# Supplementary Note: Sequential Changes to a Nanobody Against a Microbacteriaceae ATPase

The target is an ATPase from Microbacteriaceae; the sequence shown may be only one of its domains. The binder is a nanobody, and both chains are numbered sequentially from their first residue.

Target sequence: MLEDLVVTSTVEIDASAERVWAVVTDPEAAREYLFGTNLDADWTVGGALRWSGEWQGRPYEDHGTVLEIDPPRRLVHTHFSPRRTSGLEPDDHHTLTWTLEGSSDGPTTLSLSQDNNATPESAAHAKGVWDSLVAKVKEIAERA

Starting nanobody sequence: EVQLVESGGGLVQAGGSLRLSCVASGITVDDRSMAWYRQPPGNERDWVATIMRPWTFYADSVKGRFTVSRDNAKNTLYLQMNSLEPEDTATYYCWDDDSNIWGQGTLVTVSS

A model of the two together, with the target as the first chain:
């Protein structure tokens, strides 16, 4: 079982941590940085996260739980897709960790980490996706 | 049984284009997370591009030049490679994330 491969995507954002946090936790902004996926989130410890959408008439839905939340610095949550068959157990999941570091007036360093990547290739694939996601968060946060 | 079969590789001059195909069986490509990797001669396998439902993601070295897509009716994943450079010379592999299955690869050689 390959559970300790962690990937991290990092970006420097010319905005305050409070602004970046607002983007990360805003469902409307999330639809944009999640590439059209809808986020329904209960931003409390133990709160449910649901990612959902439709592609070519077919719905998809992923689930997660908030494990830690410390605005505006740290968010830890799980993520799993019922359609995963990557050799992990049926209830296997990833833990994603968001950290925002920097002064109160910016810039902010945003990092997003994902654990439990089954192979180095799966890890590289995931990092490519998360690099694009954090780049989109940066784009949104740097708008006026 | 999942099988992925790449084709479309060959010799091309720098600046040229090729389209690679990856025909899948045992899975349906339309809603899977799939990727292209390449292995340059004497080097490790590098991630090139990912397709995940309607979204596509690219390594910086190929962004703007390569496009990944799929044709659900043919159960086929494509990699359109434009503005090829000698550094793109590699064996290209199709990969399915969920099954962790690879194709056998197709060689692309870009001559200067």
């Amino acid at each position: 079982m390959l559970e300790d491969l962690v990937v991290t995507s990092t970006v420097e954002i010319d905005a305050s941590a409070e602004r970046v946090w607002a983007v990360v936790t805003d469902p409307e902004a999330a639809r944009e940085y999640l590439f059209g996926t809808n986020l329904d989130a209960d931003w409390t410890v133990g709160g449910a996260l649901r990612w959902s959408g439709e592609w070519q008439g077919r719905p998809y839905e992923d689930h997660g739980t908030v494990l830690e939340i410390d605005p505006p610095r740290r968010l830890v949550h799980t993520h799993f897709s019922p359609r995963r068959t990557s050799g992990l157990e049926p209830d296997d999941h990833h833990t994603l960790t968001w950290t925002l570091e920097g002064s109160s007036d910016g810039p902010t360093t945003l990092s997003l980490s994902q654990d439990n990547n089954a192979t180095p290739e799966s890890a590289a694939h995931a990092k490519g996706v998360w690099d694009s996601l954090v780049a989109k968060v940066k784009e949104i946060a740097e708008r006026a | 049984e999942v099988q992925l079969v790449e084709s479309g590789g060959g010799l091309v001059q720098a600046g040229g284009s090729l389209r690679l195909s990856c025909v899948a069986s045992g899975i349906t490509v339309d809603d899977r997370s799939m990727a292209w990797y390449r292995q340059p001669p004497g080097n490790e396998r590098d991630w090139v591009a990912t397709i995940m439902r309607p979204w596509t993601f690219y390594a910086d070295s190929v962004k703007g030049r390569f496009t990944v897509s799929r044709d659900n009716a043919k159960n086929t994943l494509y990699l359109q490679m434009n503005s090829l450079e000698p550094e793109d010379t590699a064996t290209y592999y199709c990969w399915d994330d969920d099954s962790n299955i690879w194709g056998q690869g197709t060689l692309v050689t870009v001559s200067s």

None of the nanobodies described here was made or tested: the structures are computed models, and every effect on binding is a prediction.

## Trial 1: F57S and D97F

Made together in the starting design, F57S in CDR2 and D97F in CDR3 gave a design far inferior by the score, and neither was kept. In the starting model, binder F57 lay against F35, in a target loop, and against V129 and S132, on a target helix. Binder D97 only grazed S86 and H125. The double variant had no reliably modelled placement, so its contacts cannot be compared. Serine is much smaller and more polar than phenylalanine, which may have cost the binder a greasy anchor, but the pair does not show which change did the harm.

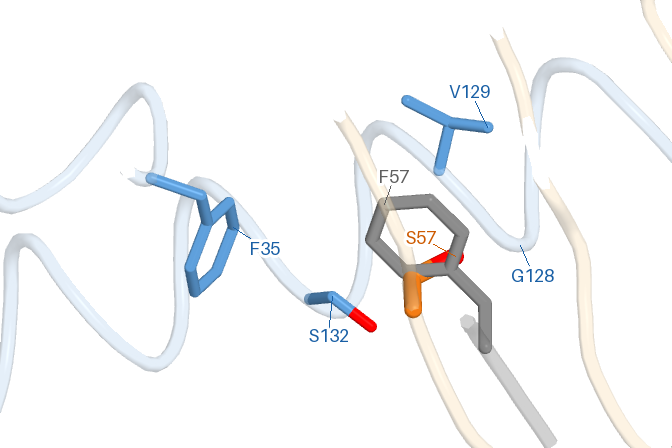
Close-up of F57S, with the old side chain in gray, the new one in orange and target residues F35, G128, V129 and S132 in blue. In every panel, a dashed line is a polar contact in that particular model; the text counts only contacts that most of the models share.

## Trial 2: R32Q

The CDR1 change R32Q was level with the best design so far by the score, and the starting design was retained. Binder R32 had made only slight contact with T85, in a target loop, and Q32 had no lasting contact with the target at all. With so little interaction at stake, a neutral side chain in place of a charged one probably had little to disturb.

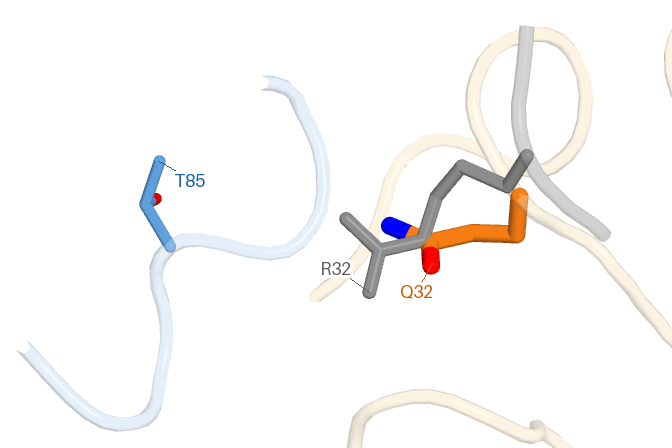
Close-up of R32Q beside target residue T85.

## Trial 3: P54E

P54E, in CDR2, was superior by the score and became the best design so far. Before the change, binder P54 rested against W55, on a target strand; afterwards E54 rested against the same tryptophan. The modelled contacts therefore do not explain the gain. They show only that a charged, more flexible side chain could take the place of proline without giving up this neighbor.

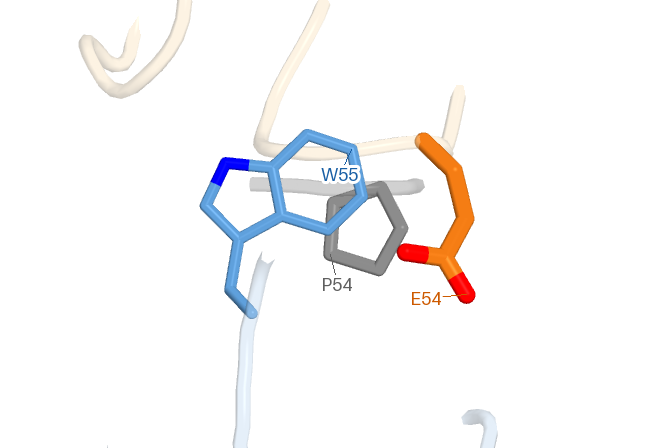
Close-up of P54E beside target residue W55.

## Trial 4: W55Y

Changing the binder's own W55, in CDR2, to tyrosine was predicted to strengthen binding, and W55Y was carried forward. The tryptophan side chain had hydrogen-bonded to the backbone of target F35 while also lying against that residue. Y55 kept the second contact but not the first. Meanwhile, two CDR2 neighbors became more engaged: M52 now touched F35, and the R53 side chain hydrogen-bonded to the F35 backbone. One inference is that the smaller aromatic ring left room for these neighbors while still covering F35.

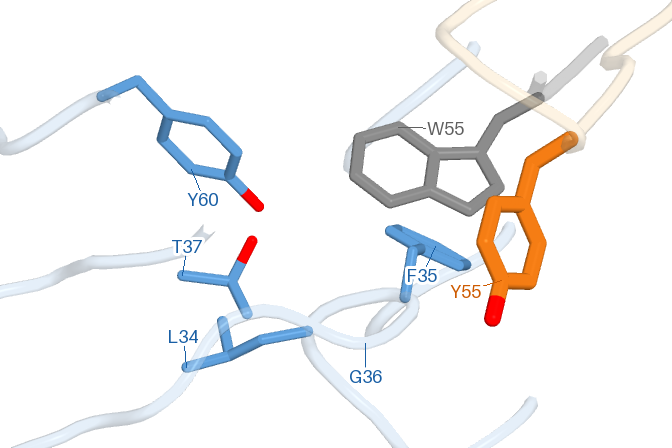
Close-up of W55Y among target residues L34, F35, G36, T37 and Y60.

## Trial 5: F57L

F57L was far inferior to the best design so far and was set aside. Binder F57 still contacted target F35, V129 and S132 before the change, whereas the leucine variant gave no dependable model of the complex. Leucine is also hydrophobic, so greasiness alone does not seem to be enough here; the larger, flat aromatic ring may matter.

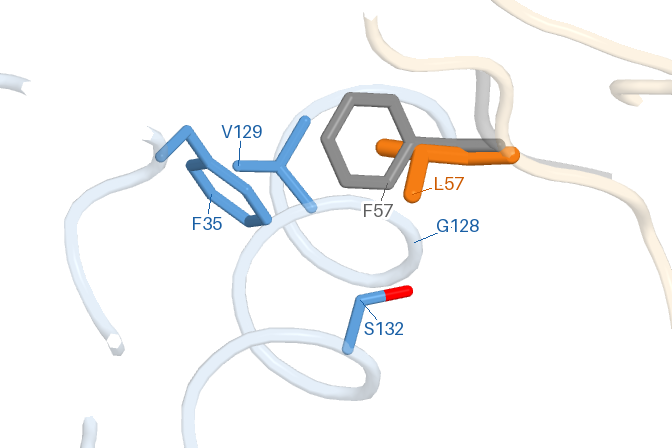
Close-up of F57L near target residues F35, G128, V129 and S132.

## Trial 6: D31L

By the score, D31L in CDR1 was superior to the best design so far, and it was kept. The result came despite a clear loss: binder D31 had formed a salt bridge with R58, on a target strand, while L31 made only slight contact with target W55. Elsewhere, binder R32 and the framework residue R70 both came to rest against W55. That added contact with a large aromatic residue may have outweighed the lost charge pair, though the model cannot prove it.

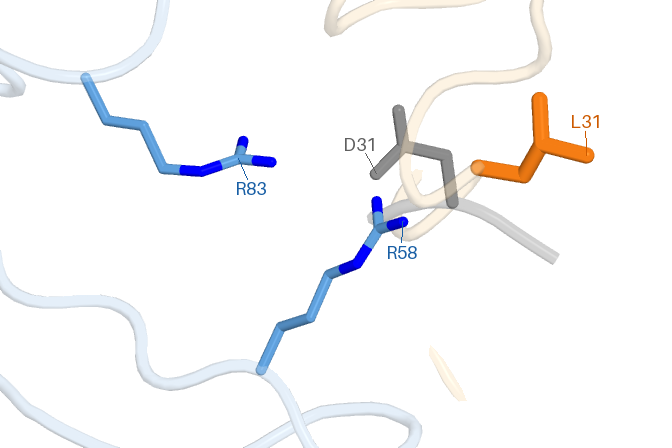
Close-up of D31L near target residues R58 and R83.

## Trial 7: D30G

D30G, next door in CDR1, was predicted to weaken binding greatly, and the best design was left unchanged. The backbone of binder D30 had hydrogen-bonded to target W55, and the residue had also lain against that tryptophan. G30 had no lasting target contact. R32 lost its contacts with target W55 and Y60, and R53 lost its hydrogen bond to Y60, while L31 gained only a contact with Q56. Glycine has no side chain and is unusually flexible, so it may have held this loop less firmly.

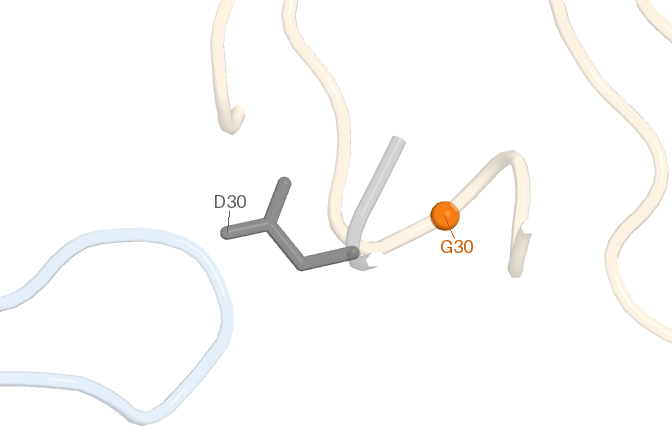
Close-up of D30G, with the old binder laid onto the new pose and no target residue close enough to be drawn.

## Trial 8: D97Y

The CDR3 change D97Y proved far inferior by the score and was not carried forward. Binder D97 had barely met R84, in a target loop. Y97 touched more of the target, lying against both R84 and H125, and D30 gained a hydrogen bond to Q56. Yet R32 came away from target W55 and Y60, and framework residue R45 came away from E121. More contact at one position did not mean a better design. A likely factor is the loss of a negative charge beside the positively charged R84.

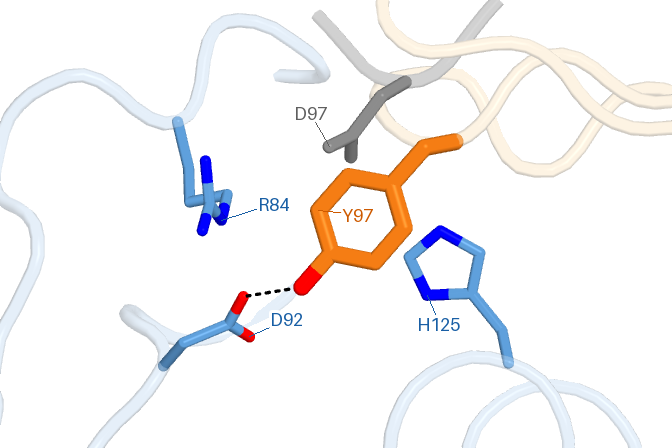
Close-up of D97Y near target residues R84, D92 and H125.

## Trial 9: M52F

M52F, in CDR2, fell far below the best design so far and was dropped. Binder M52 had lain against target F35; with phenylalanine in its place, no trustworthy pose was obtained, so there are no new contacts to interpret. Phenylalanine is bulkier and more rigid than methionine, and it may have fitted poorly beside F35.

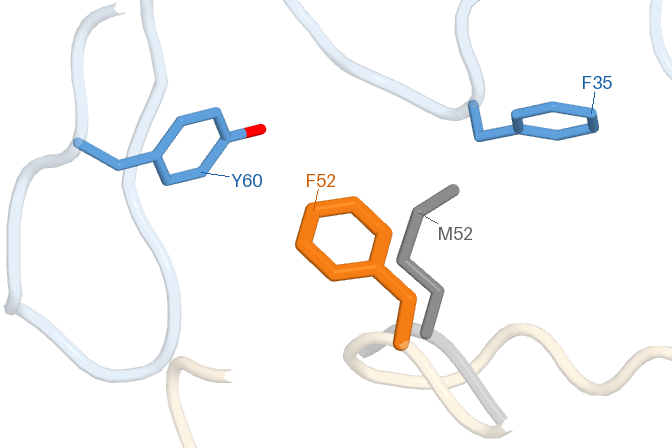
Close-up of M52F near target residues F35 and Y60.

## Trial 10: R53N

R53N was predicted to weaken binding by a large margin, and R53 stayed. This CDR2 arginine had been among the busiest residues in the model: its side chain hydrogen-bonded to the backbone of target F35 and to T37 and Y60, and it also lay against W55 and Y60. N53 kept only slight contact with Y60. Y55 took up a hydrogen bond to the F35 backbone and L31 met W55, but those gains evidently did not compensate. Asparagine is polar too, but much shorter, and probably could not span the same set of partners.

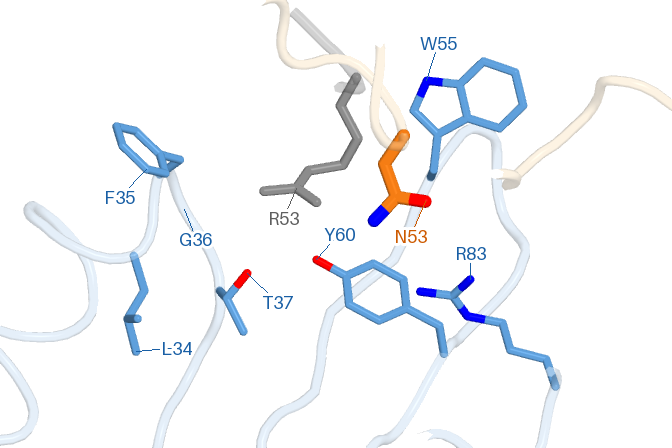
Close-up of R53N among target residues L34, F35, G36, T37, W55, Y60 and R83.

## Trial 11: Y55M and D98G

Y55M in CDR2 and D98G in CDR3, made together, were far inferior by the score, and both were discarded. M55 still lay against target F35, as Y55 had. Binder D98 had touched R83 and R84 lightly, whereas G98 skimmed R84, L88 and E89. The whole binder also shifted on the target, and R32 lost W55 and Y60. Removing a negative charge near two arginines could have contributed, but the pair leaves the blame undivided.

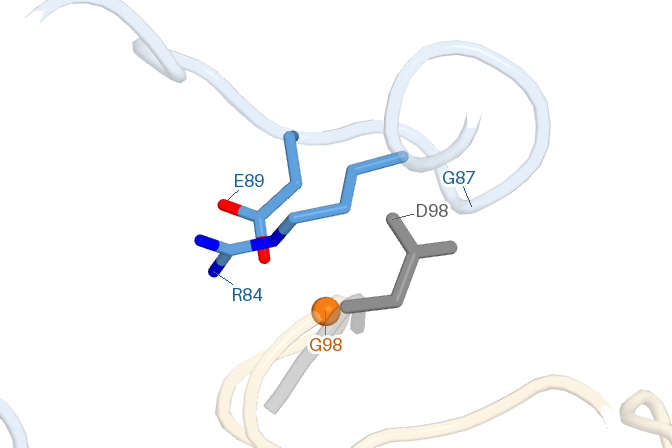
Close-up of D98G near target residues R84, G87 and E89, with the old binder laid onto the new pose.

## Trial 12: F57L

F57L was made again, now in a design that also carried D31L, and was once more far inferior; F57 remained. The phenylalanine had kept its contacts with target F35, V129 and S132, and the leucine version again lacked a reliable pose. The added CDR1 change did not make leucine acceptable, in keeping with a need for an aromatic ring here.

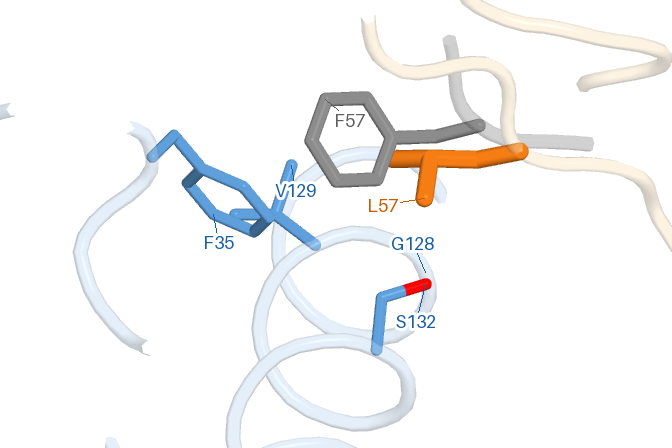
Close-up of F57L, in the design carrying D31L, near target residues F35, G128, V129 and S132.

## Trial 13: R32D and N100D

R32D in CDR1 and N100D in CDR3, introduced together, were superior by the score, and both were carried forward. Binder R32 had lain against target W55 and Y60, but with its positive charge close to that of R83. D32 kept the contact with W55 and formed a salt bridge with R83, and R45 gained one with E121. Exchanging like charges for opposite ones is a plausible source of the gain. Residue 100 had no lasting target contact before or after, but its contribution was not isolated.

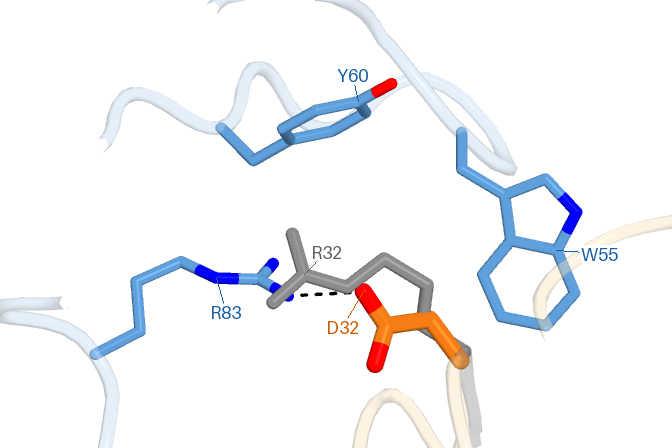
Close-up of R32D near target residues W55, Y60 and R83.

## Trial 14: R53V

R53V was far inferior to the best design so far and was rejected. V53 still lay against target W55 and Y60, but the arginine's hydrogen bonds to the F35 backbone, T37 and Y60 were gone. New contacts in CDR1, including a salt bridge between D30 and target R58, did not rescue the design. Valine is short and cannot hydrogen-bond through its side chain, so contact with the two aromatic residues was apparently not enough.

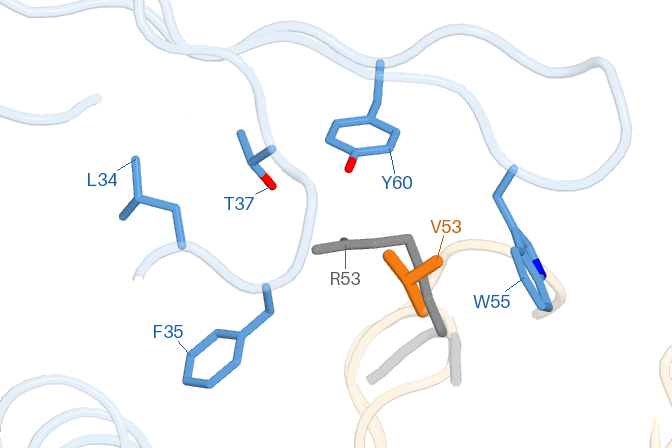
Close-up of R53V among target residues L34, F35, T37, W55 and Y60.

## Trial 15: T28I and S99T

T28I in CDR1 and S99T in CDR3, tried as a pair, scored about level with the best design so far, and neither was adopted. Binder T28 had only brushed target R58, and I28 had no lasting contact. S99 had skimmed T85, and T99 skimmed S86. Both residues seem to sit at the margin of the interface, where modest changes had little to gain or lose.

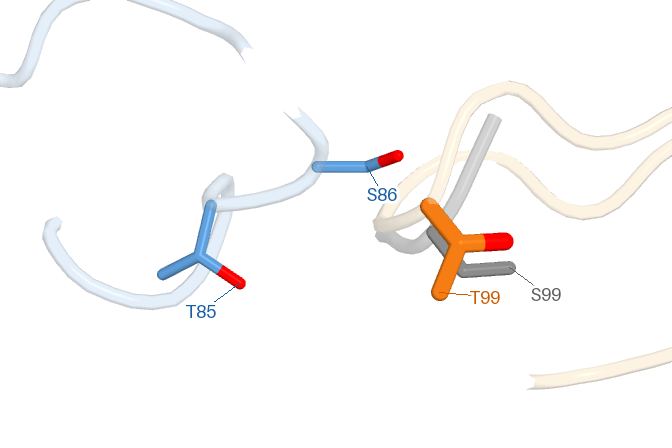
Close-up of S99T near target residues T85 and S86.

## The Final Design

The best design overall was the one from trial 13, carrying D31L, R32D, P54E, W55Y and N100D. It was far superior to the starting design by the score, and its interface was modelled with confidence.

Final nanobody sequence: EVQLVESGGGLVQAGGSLRLSCVASGITVDLDSMAWYRQPPGNERDWVATIMREYTFYADSVKGRFTVSRDNAKNTLYLQMNSLEPEDTATYYCWDDDSDIWGQGTLVTVSS

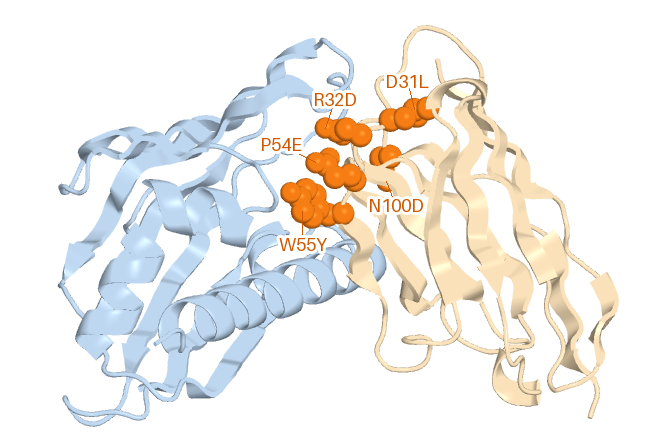
The whole final complex, with the target in pale blue, the binder in pale orange and the side chains that differ from the start as orange spheres.

## What This Target Wants From a Binder

The predictions favor a CDR2 built around the target's F35, W55 and Y60. Position 53 wants a long side chain that can form several hydrogen bonds: arginine did, and both asparagine and valine were far inferior. Position 57 favors phenylalanine, since leucine failed twice and serine failed alongside another change. Methionine suited position 52 better than phenylalanine. At position 55 tyrosine outscored tryptophan, while methionine was tried only in a pair. Glutamate outscored proline at position 54, for reasons the contacts do not show.

In CDR1, the predictions favor keeping D30 and placing leucine at 31. Aspartate at 32 pairs with target R83, although its benefit was never separated from that of N100D.

In CDR3, acidic residues suit the basic patch formed by R83 and R84. Replacing D97 with tyrosine was costly, and the poor results of D97F and D98G, each tested in a pair, are consistent with this.

The things to avoid are shortening R53, shrinking F57, enlarging M52, substituting glycine at 30 and giving up negative charge near the target's arginines. Framework residues Y37, R45, W47 and W102 also meet the target's helices in the final model, but none was varied, so their importance remains open.